# A nanobody against Thermobacillus ADP-ribose pyrophosphatase

The surface that this nanobody (VHH) covered on ADP-ribose pyrophosphatase from Thermobacillus comprised one face of a helix, a neighbouring β-strand and the adjoining loops. It was rich in acidic side chains, with some hydrophobic ones among them. All structures and effects on binding described here came from computation, not experiment.

Target sequence: MNPYPDYRIAVEAIIVHEGKVLLAKRADNGAWYVPAGKAKYEETPKEAVIREVREETNLEVDSIEELHVRAFKGRKASGDFYSVMFTYLVRPGNGDIRSFRLNDEHTEYAWAGRQELGDSRYDSLLPEVRRIVANVLSSRW

Starting nanobody: QVQLVESGGALVQPGGSLRLSCAASGFTLNNVILRWYRQAPGKEREWVAGMDLGYGTASYEDSVKGRFTISRDDARNTVYLQMNSLKPEDTAVYYCNVLERKSYWGQGTQVTVSS

Folding the sequences together gives this model.
């Protein structure tokens, strides 16, 4: 095994507005996620998450905080791939989400509070994402 | 206390050029994301260009790509937006924004492109 594999840089945004977090349902698999994507060549993780938030939600980032970094191994038909995931806490500009517009990568969205997060419709959220979101909703009031 | 001061806005004819400046005080422009926004009358403020000053490369909104360029002068703690081939639709108040953990805004500088 090569001890030094190539890693993709991935980013995800925990977008908070008025005590709720944005969740979005992906068009391709019907699962609920937070906005996420990959960094482009020569793009820093912060630049990538700011761009992905703009592209997927039409929101501009007004505050950003790194919450977590993790590495994982994924699988696809062409073989295994490796990623480092940067998770950011993000707030939209001036608390204004009037410009919010979900892109076509997603079919549905919700601004979920702590109570809504327990609803079975979100059972497809990955456990690690659910834990991060739950922590944000309980510790950032 | 963080302060951002934009300057360089002016009236210019179509096809002309301007260089905007964003001078920072109260912090050093080296571990922040610098962004340029603009707002035309009656429209929402829109992102124009940005750069992670830590080690990023500049990126641009499609309508300005190839015409606008971010550059920096670290000795003066200042970032520039060089605007070439200006068009009437570039008319707006241009804002400098800096994002570290939170974002900070300048007061803006007016750019007007008209005959």
């Amino acid at each position: 095994m090569n001890p030094y594999p190539d890693y993709r840089i991935a980013v995800e945004a925990i977008i908070v507005h008025e005590g709720k977090v944005l969740l979005a349902k992906r068009a391709d698999n019907g699962a609920w996620y937070v906005p996420a994507g990959k960094a482009k060549y020569e793009e820093t993780p912060k630049e990538a998450v700011i761009r992905e938030v703009r592209e997927e939600t039409n929101l501009e980032v007004d505050s950003i905080e790194e919450l977590h970094v993790r590495a994982f191994k994924g699988r696809k038909a062409s073989g295994d791939f490796y990623s480092v995931m940067f998770t950011y806490l993000v707030r939209p500009g001036n608390g204004d989400i009037r410009s919010f517009r979900l892109n076509d990568e997603h079919t549905e969205y919700a601004w979920a509070g702590r109570q809504e997060l327990g609803d079975s419709r979100y059972d497809s959220l990955l456990p690690e994402v659910r834990r991060i979101v739950a922590n944000v909703l309980s510790s950032r009031w | 206390q963080v302060q951002l001061v934009e300057s360089g806005g002016a009236l210019v004819q179509p096809g002309g050029s301007l260089r905007l400046s964003c001078a920072a005080s109260g912090f050093t422009l080296n571990n922040v994301i610098l962004r340029w926004y603009r707002q035309a009358p009656g429209k929402e403020r829109e992102w124009v260009a940005g750069m992670d000053l830590g080690y990023g490369t500049a990126s641009y909104e499609d309508s300005v790509k190839g015409r606008f360029t971010i550059s920096r002068d670290d000795a003066r703690n200042t970032v520039y937006l060089q605007m070439n081939s200006l068009k009437p639709e570039d008319t707006a108040v241009y804002y400098c924004n800096v994002l570290e953990r939170k974002s900070y805004w300048g007061q803006g500088t007016q750019v007007t492109v008209s005959s």

Residues are numbered sequentially along each chain, not by an antibody scheme. In the starting model, the binder's CDR3 ran along the target's strand from Asp62 to Ile64, CDR1 reached Ile50 and Val61, and CDR2 lay against Glu42, Thr44 and Glu47. The binder's framework residues Tyr37 and Trp47 met the target's Glu60 and Arg54, respectively. Each step made one replacement in the current lead, the best design up to that point.

## CDR3 beside the target's strand

The first step, E100Q, would probably compromise binding, according to the prediction. The binder's Glu100 only grazed the target's Lys46 and Ile64, and glutamine did the same. Since the shape hardly changed, the loss of a negative charge near Lys46 may have mattered. The starting design remained the current lead.

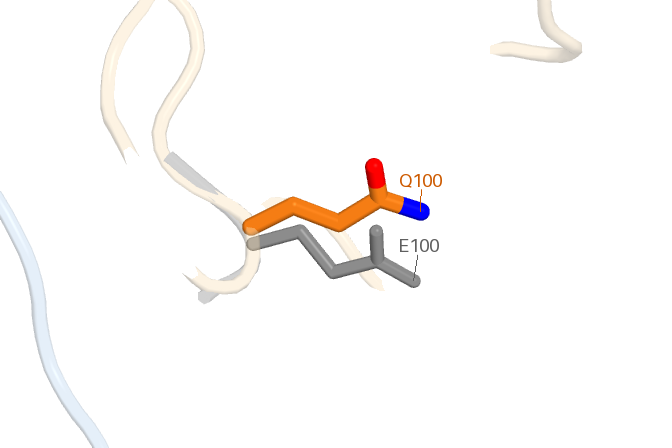
Close-up of E100Q, with the old side chain gray and the new one orange; target residues, blue in these views, were too distant to be drawn here. The close-ups each come from a single predicted structure, whose polar contacts are dashed; the text goes by what most predictions agree on, which may be fewer bonds.

One position along, R101L sharply lowered predicted binding and was dropped. The binder's Arg101 had formed a backbone-to-backbone hydrogen bond with the target's Ile64, whereas the leucine variant could not be placed reliably on the target. Leucine has the same backbone groups, so that bond alone did not explain the result.

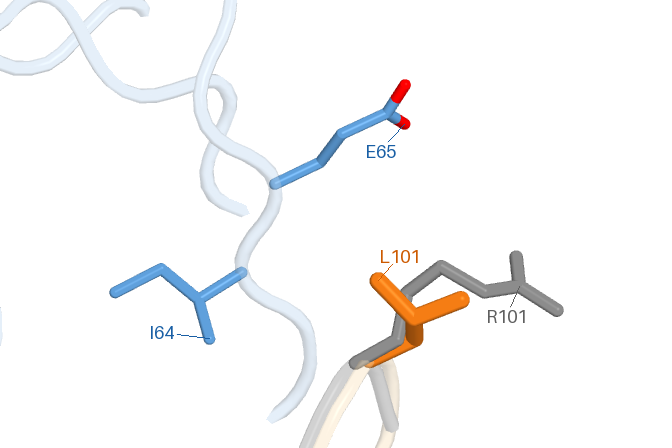
Close-up of R101L with the target's Ile64 and Glu65.

## CDR1 and the target's helix

Following R35F, the complex showed severely impaired binding in the model, and arginine was retained. The binder's Arg35 had donated a hydrogen bond to the backbone of the target's Val61, despite lying near the like-charged Arg54. Phenylalanine would remove that repulsion, but its ring cannot donate the bond, and no dependable binding arrangement emerged.

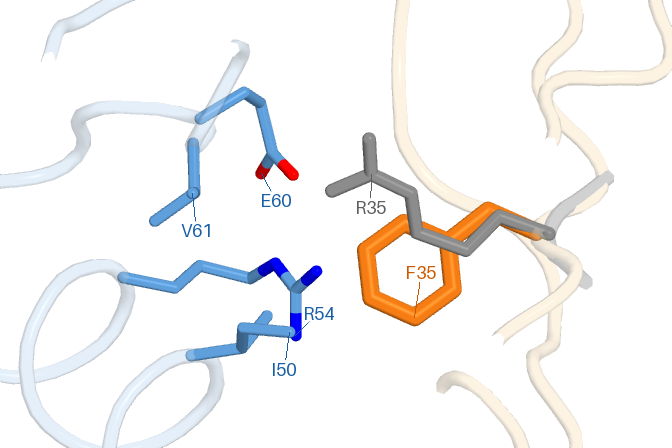
R35F laid onto the earlier design's pose, with the target's Ile50, Arg54, Glu60 and Val61.

The N31D variant was predicted to associate with the target more readily than the current lead, and took its place. Neither asparagine nor aspartate at binder position 31 kept any lasting contact with the target. The new charge may have acted on the loop's shape or at long range, but the contacts offered no explanation. Asp31 was carried forward.

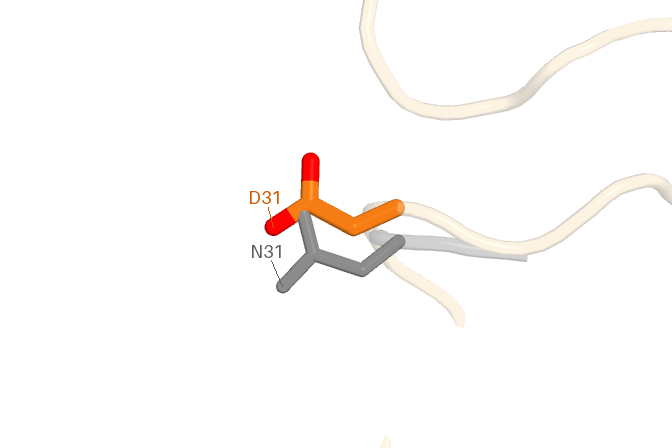
Close-up of N31D, with no target residue near enough to be drawn.

Within this new lead, R35K greatly decreased the computed affinity and was discarded. Lysine preserved the positive charge, yet the model no longer settled on a credible complex. Taken with the phenylalanine result, this suggested that the bond to the target's Val61 depended on arginine's reach and its flat, hydrogen-donating guanidinium group.

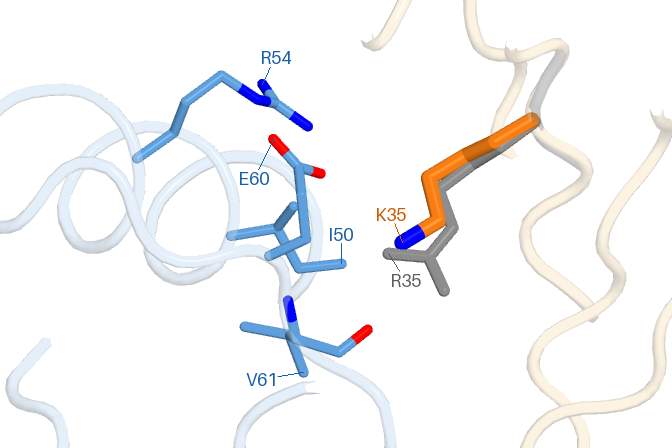
R35K laid onto the earlier design's pose, with the target's Ile50, Arg54, Glu60 and Val61.

For I33D, predicted binding moved steeply downward, so isoleucine stayed. The binder's Ile33 had rested against Ile50 on the target's helix, and with aspartate the nanobody's placement became uncertain. A carboxylate is costly to strip of water, and probably suited neither this hydrophobic spot nor the target's nearby Glu47.

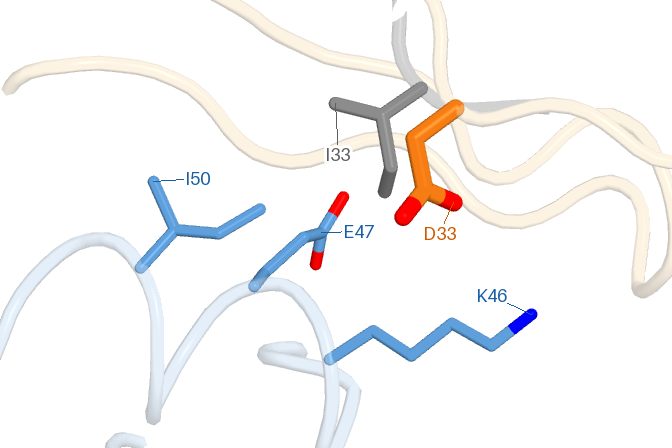
Close-up of I33D with the target's Lys46, Glu47 and Ile50.

## CDR3 along Asp62 to Glu65 of the target

If S103G were adopted, binding would probably be badly compromised, so it was set aside. The binder's Ser103 had nestled against the target's Asp62, hydrogen-bonding through both backbone and side chain. The glycine variant gave no trustworthy complex. Glycine lacks the hydroxyl and makes the backbone more flexible, and either could have loosened the pairing with the strand.

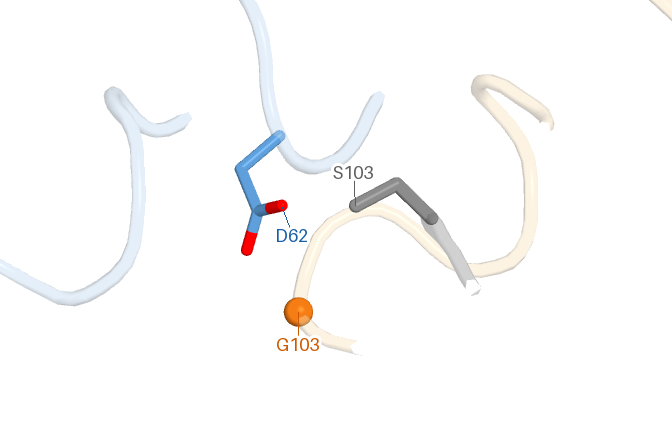
S103G laid onto the earlier design's pose, with the target's Asp62.

In the next step, L99F strongly lowered modelled binding and was not kept. The binder's Leu99 had fitted against the target's Ile50, Ser63 and Ile64, where helix met strand. Phenylalanine is also hydrophobic, but the variant found no convincing position, perhaps because a larger, rigid ring could not fit that space.

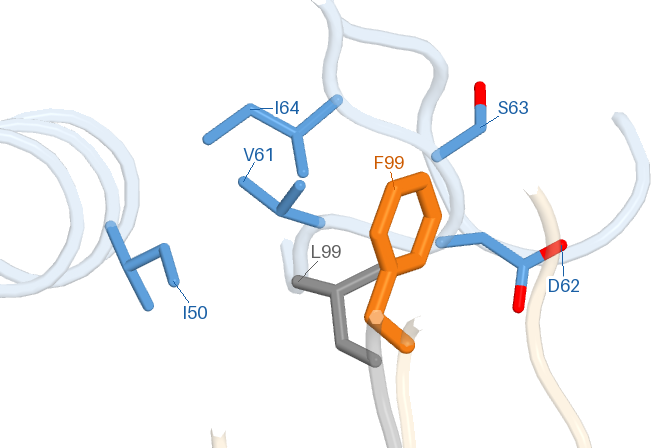
L99F laid onto the earlier design's pose, with the target's Ile50 and Val61 to Ile64.

Following R101L, now made in the Asp31 background, the complex again showed much poorer predicted binding, and the lead stood. In this background the binder's Arg101 had formed a salt bridge with the target's Glu65 as well as the backbone bond to Ile64. Leucine could offer Glu65 no opposite charge, which may have contributed to the model again failing to locate the nanobody with confidence.

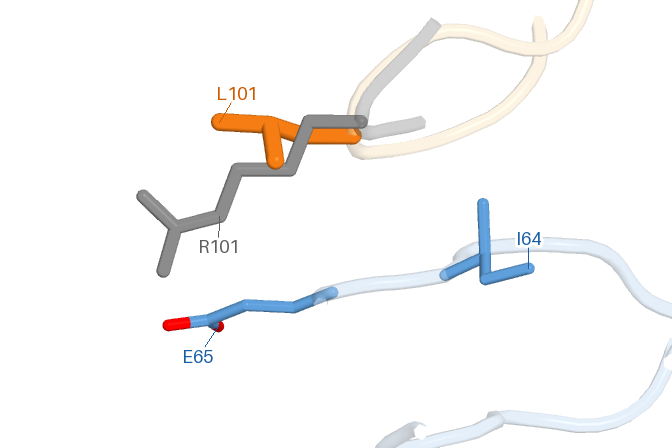
Close-up of R101L in the Asp31 background, with the target's Ile64 and Glu65.

The E100F variant was expected to associate far less readily than the current lead and was dropped. Glutamate's light touch on the target's Lys46 and Ile64 disappeared, and the ring made no persistent contact of its own. Both replacements at binder position 100 removed the negative charge, which may therefore have been useful, although such slight contacts hardly accounted for so large a loss.

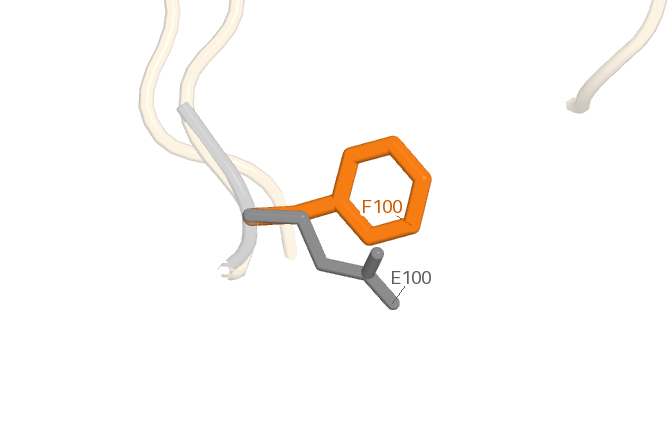
Close-up of E100F, with no target residue near enough to be drawn.

Within the binder, S103F markedly decreased predicted affinity, and serine was kept. The hydrogen bonds to the target's Asp62 gave way to a complex too uncertain to interpret. Both removing this side chain and enlarging it had now fared badly, which pointed to the value of a small hydroxyl beside the target's carboxylate.

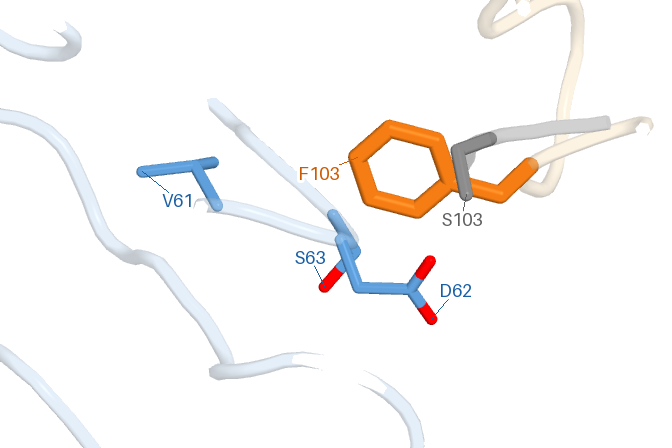
S103F laid onto the earlier design's pose, with the target's Val61, Asp62 and Ser63.

With L99Y, the computed effect on binding was sharply downward, leaving the lead unchanged. Leucine's fit against the target's Ile50, Ser63 and Ile64 was replaced by no well-defined arrangement. Tyrosine thus behaved like phenylalanine, suggesting that the shared aromatic bulk was the difficulty.

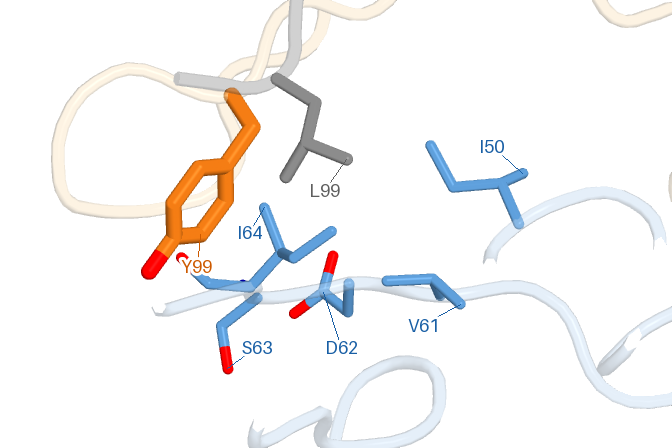
L99Y laid onto the earlier design's pose, with the target's Ile50 and Val61 to Ile64.

## CDR2 near the target's Thr44

If Y55R were made, binding would probably suffer in the model's estimate, so tyrosine remained. The binder's Tyr55 had just brushed the target's Thr44, while arginine formed no stable contact. Adding a positive charge near an acidic surface evidently did not guarantee a salt bridge, and the flexible side chain may have covered the loop less well than the ring.

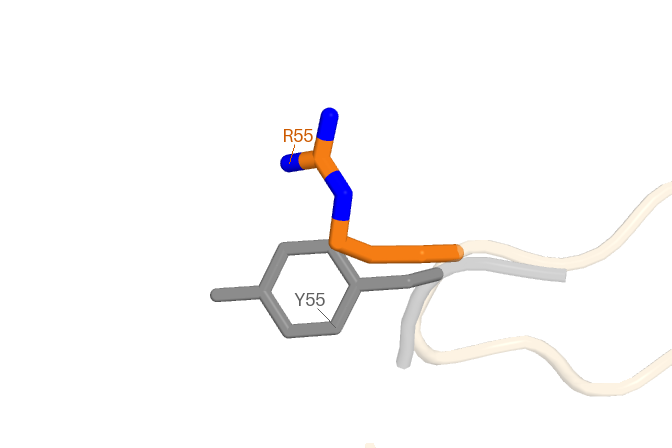
Close-up of Y55R, with no target residue near enough to be drawn.

## CDR3 opposite the target's Glu65

Here R101I lowered predicted binding and was not carried forward. Isoleucine kept the backbone bond to the target's Ile64 but lost the salt bridge to Glu65. Elsewhere, the binder's Tyr55 settled onto the target's Thr44, and its Ile33 left the target's Ile50. The missing charge plausibly hurt both isoleucine and leucine at position 101. Isoleucine's milder penalty might reflect the preference of β-branched residues for an extended, strand-like backbone.

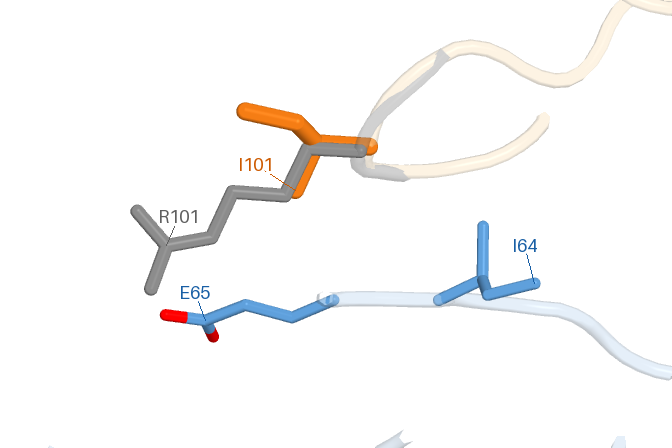
Close-up of R101I with the target's Ile64 and Glu65.

## CDR2 and the target's Glu42 to Thr44 loop

Following T57V, the complex showed improved binding in the prediction, and this variant became the current lead. The binder's Thr57 had been skimming the target's Glu42 and Glu47, whereas valine, with a methyl in place of the hydroxyl, sat firmly against Glu42. The binder's Tyr55 also gained a hydrogen bond to Glu42 and lay against both Glu42 and Thr44, although its Ile33 lost contact with the target's Ile50. The benefit probably came from a closer fit of CDR2 as a whole.

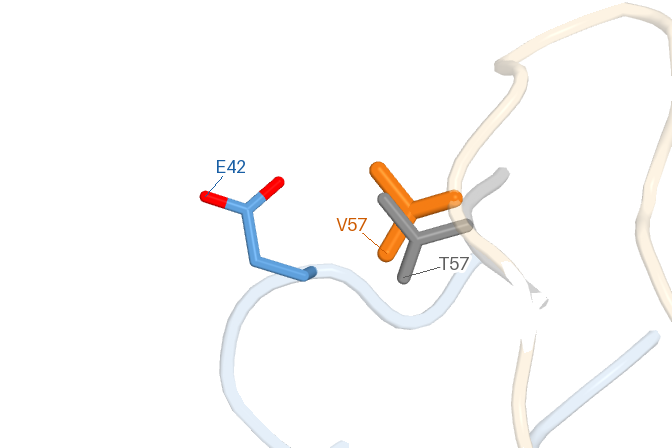
Close-up of T57V with the target's Glu42.

The G54S variant was modelled as associating more readily than the current lead and was adopted. Neither glycine nor serine at binder position 54 engaged the target consistently, so the contacts did not explain the gain. Serine allows fewer backbone conformations and may have steadied CDR2.

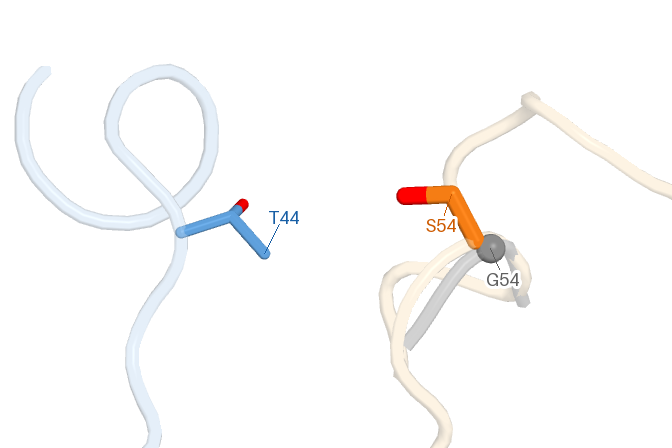
Close-up of G54S with the target's Thr44.

## The resulting complex

The best design overall carried N31D/G54S/T57V. Its predicted binding was far better than that of the starting nanobody, and its interface was modelled with confidence.

Final nanobody: QVQLVESGGALVQPGGSLRLSCAASGFTLNDVILRWYRQAPGKEREWVAGMDLSYGVASYEDSVKGRFTISRDDARNTVYLQMNSLKPEDTAVYYCNVLERKSYWGQGTQVTVSS

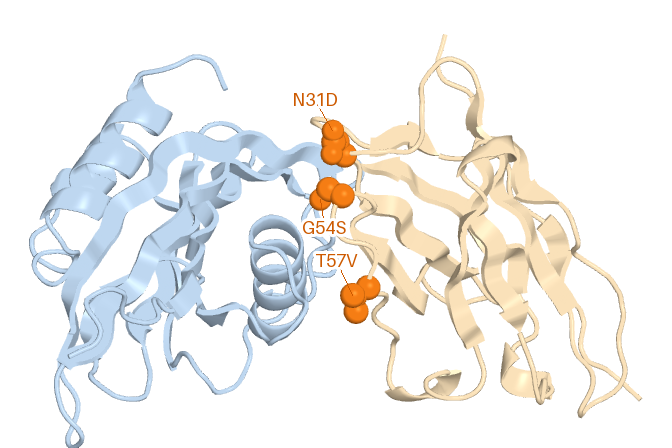
The whole final complex, with the target pale blue, the binder pale orange and the side chains that differ from the start as orange spheres.

## What this target wants from a binder

Along the target's strand, the predictions favored a CDR3 whose backbone paired with Asp62 and Ile64. They preferred serine at binder position 103 for Asp62, arginine at 101 for Glu65, and leucine at 99 for Ile50 and Ile64. Glutamate was preferred at 100 despite its marginal contacts.

In CDR1, they favored arginine at 35, reaching the target's Val61 backbone, and isoleucine at 33 against the helix, where it finally rested on the target's Lys46. In CDR2, Tyr55 and Val57 suited the target's Glu42 and Thr44 loop. The binder's Asp31 and Ser54 were favored without lasting contacts. Its Tyr37, Trp47 and Asp52 met the target's Glu60, Arg54 and Thr44/Glu47, respectively, but were never varied, so their preferences remained unknown.

The predictions argued against aromatic rings at binder positions 35, 99, 100 and 103, aspartate at 33, glycine at 103, arginine at 55 and aliphatic side chains at 101. Even the conservative choices of lysine at 35 and glutamine at 100 were disfavored.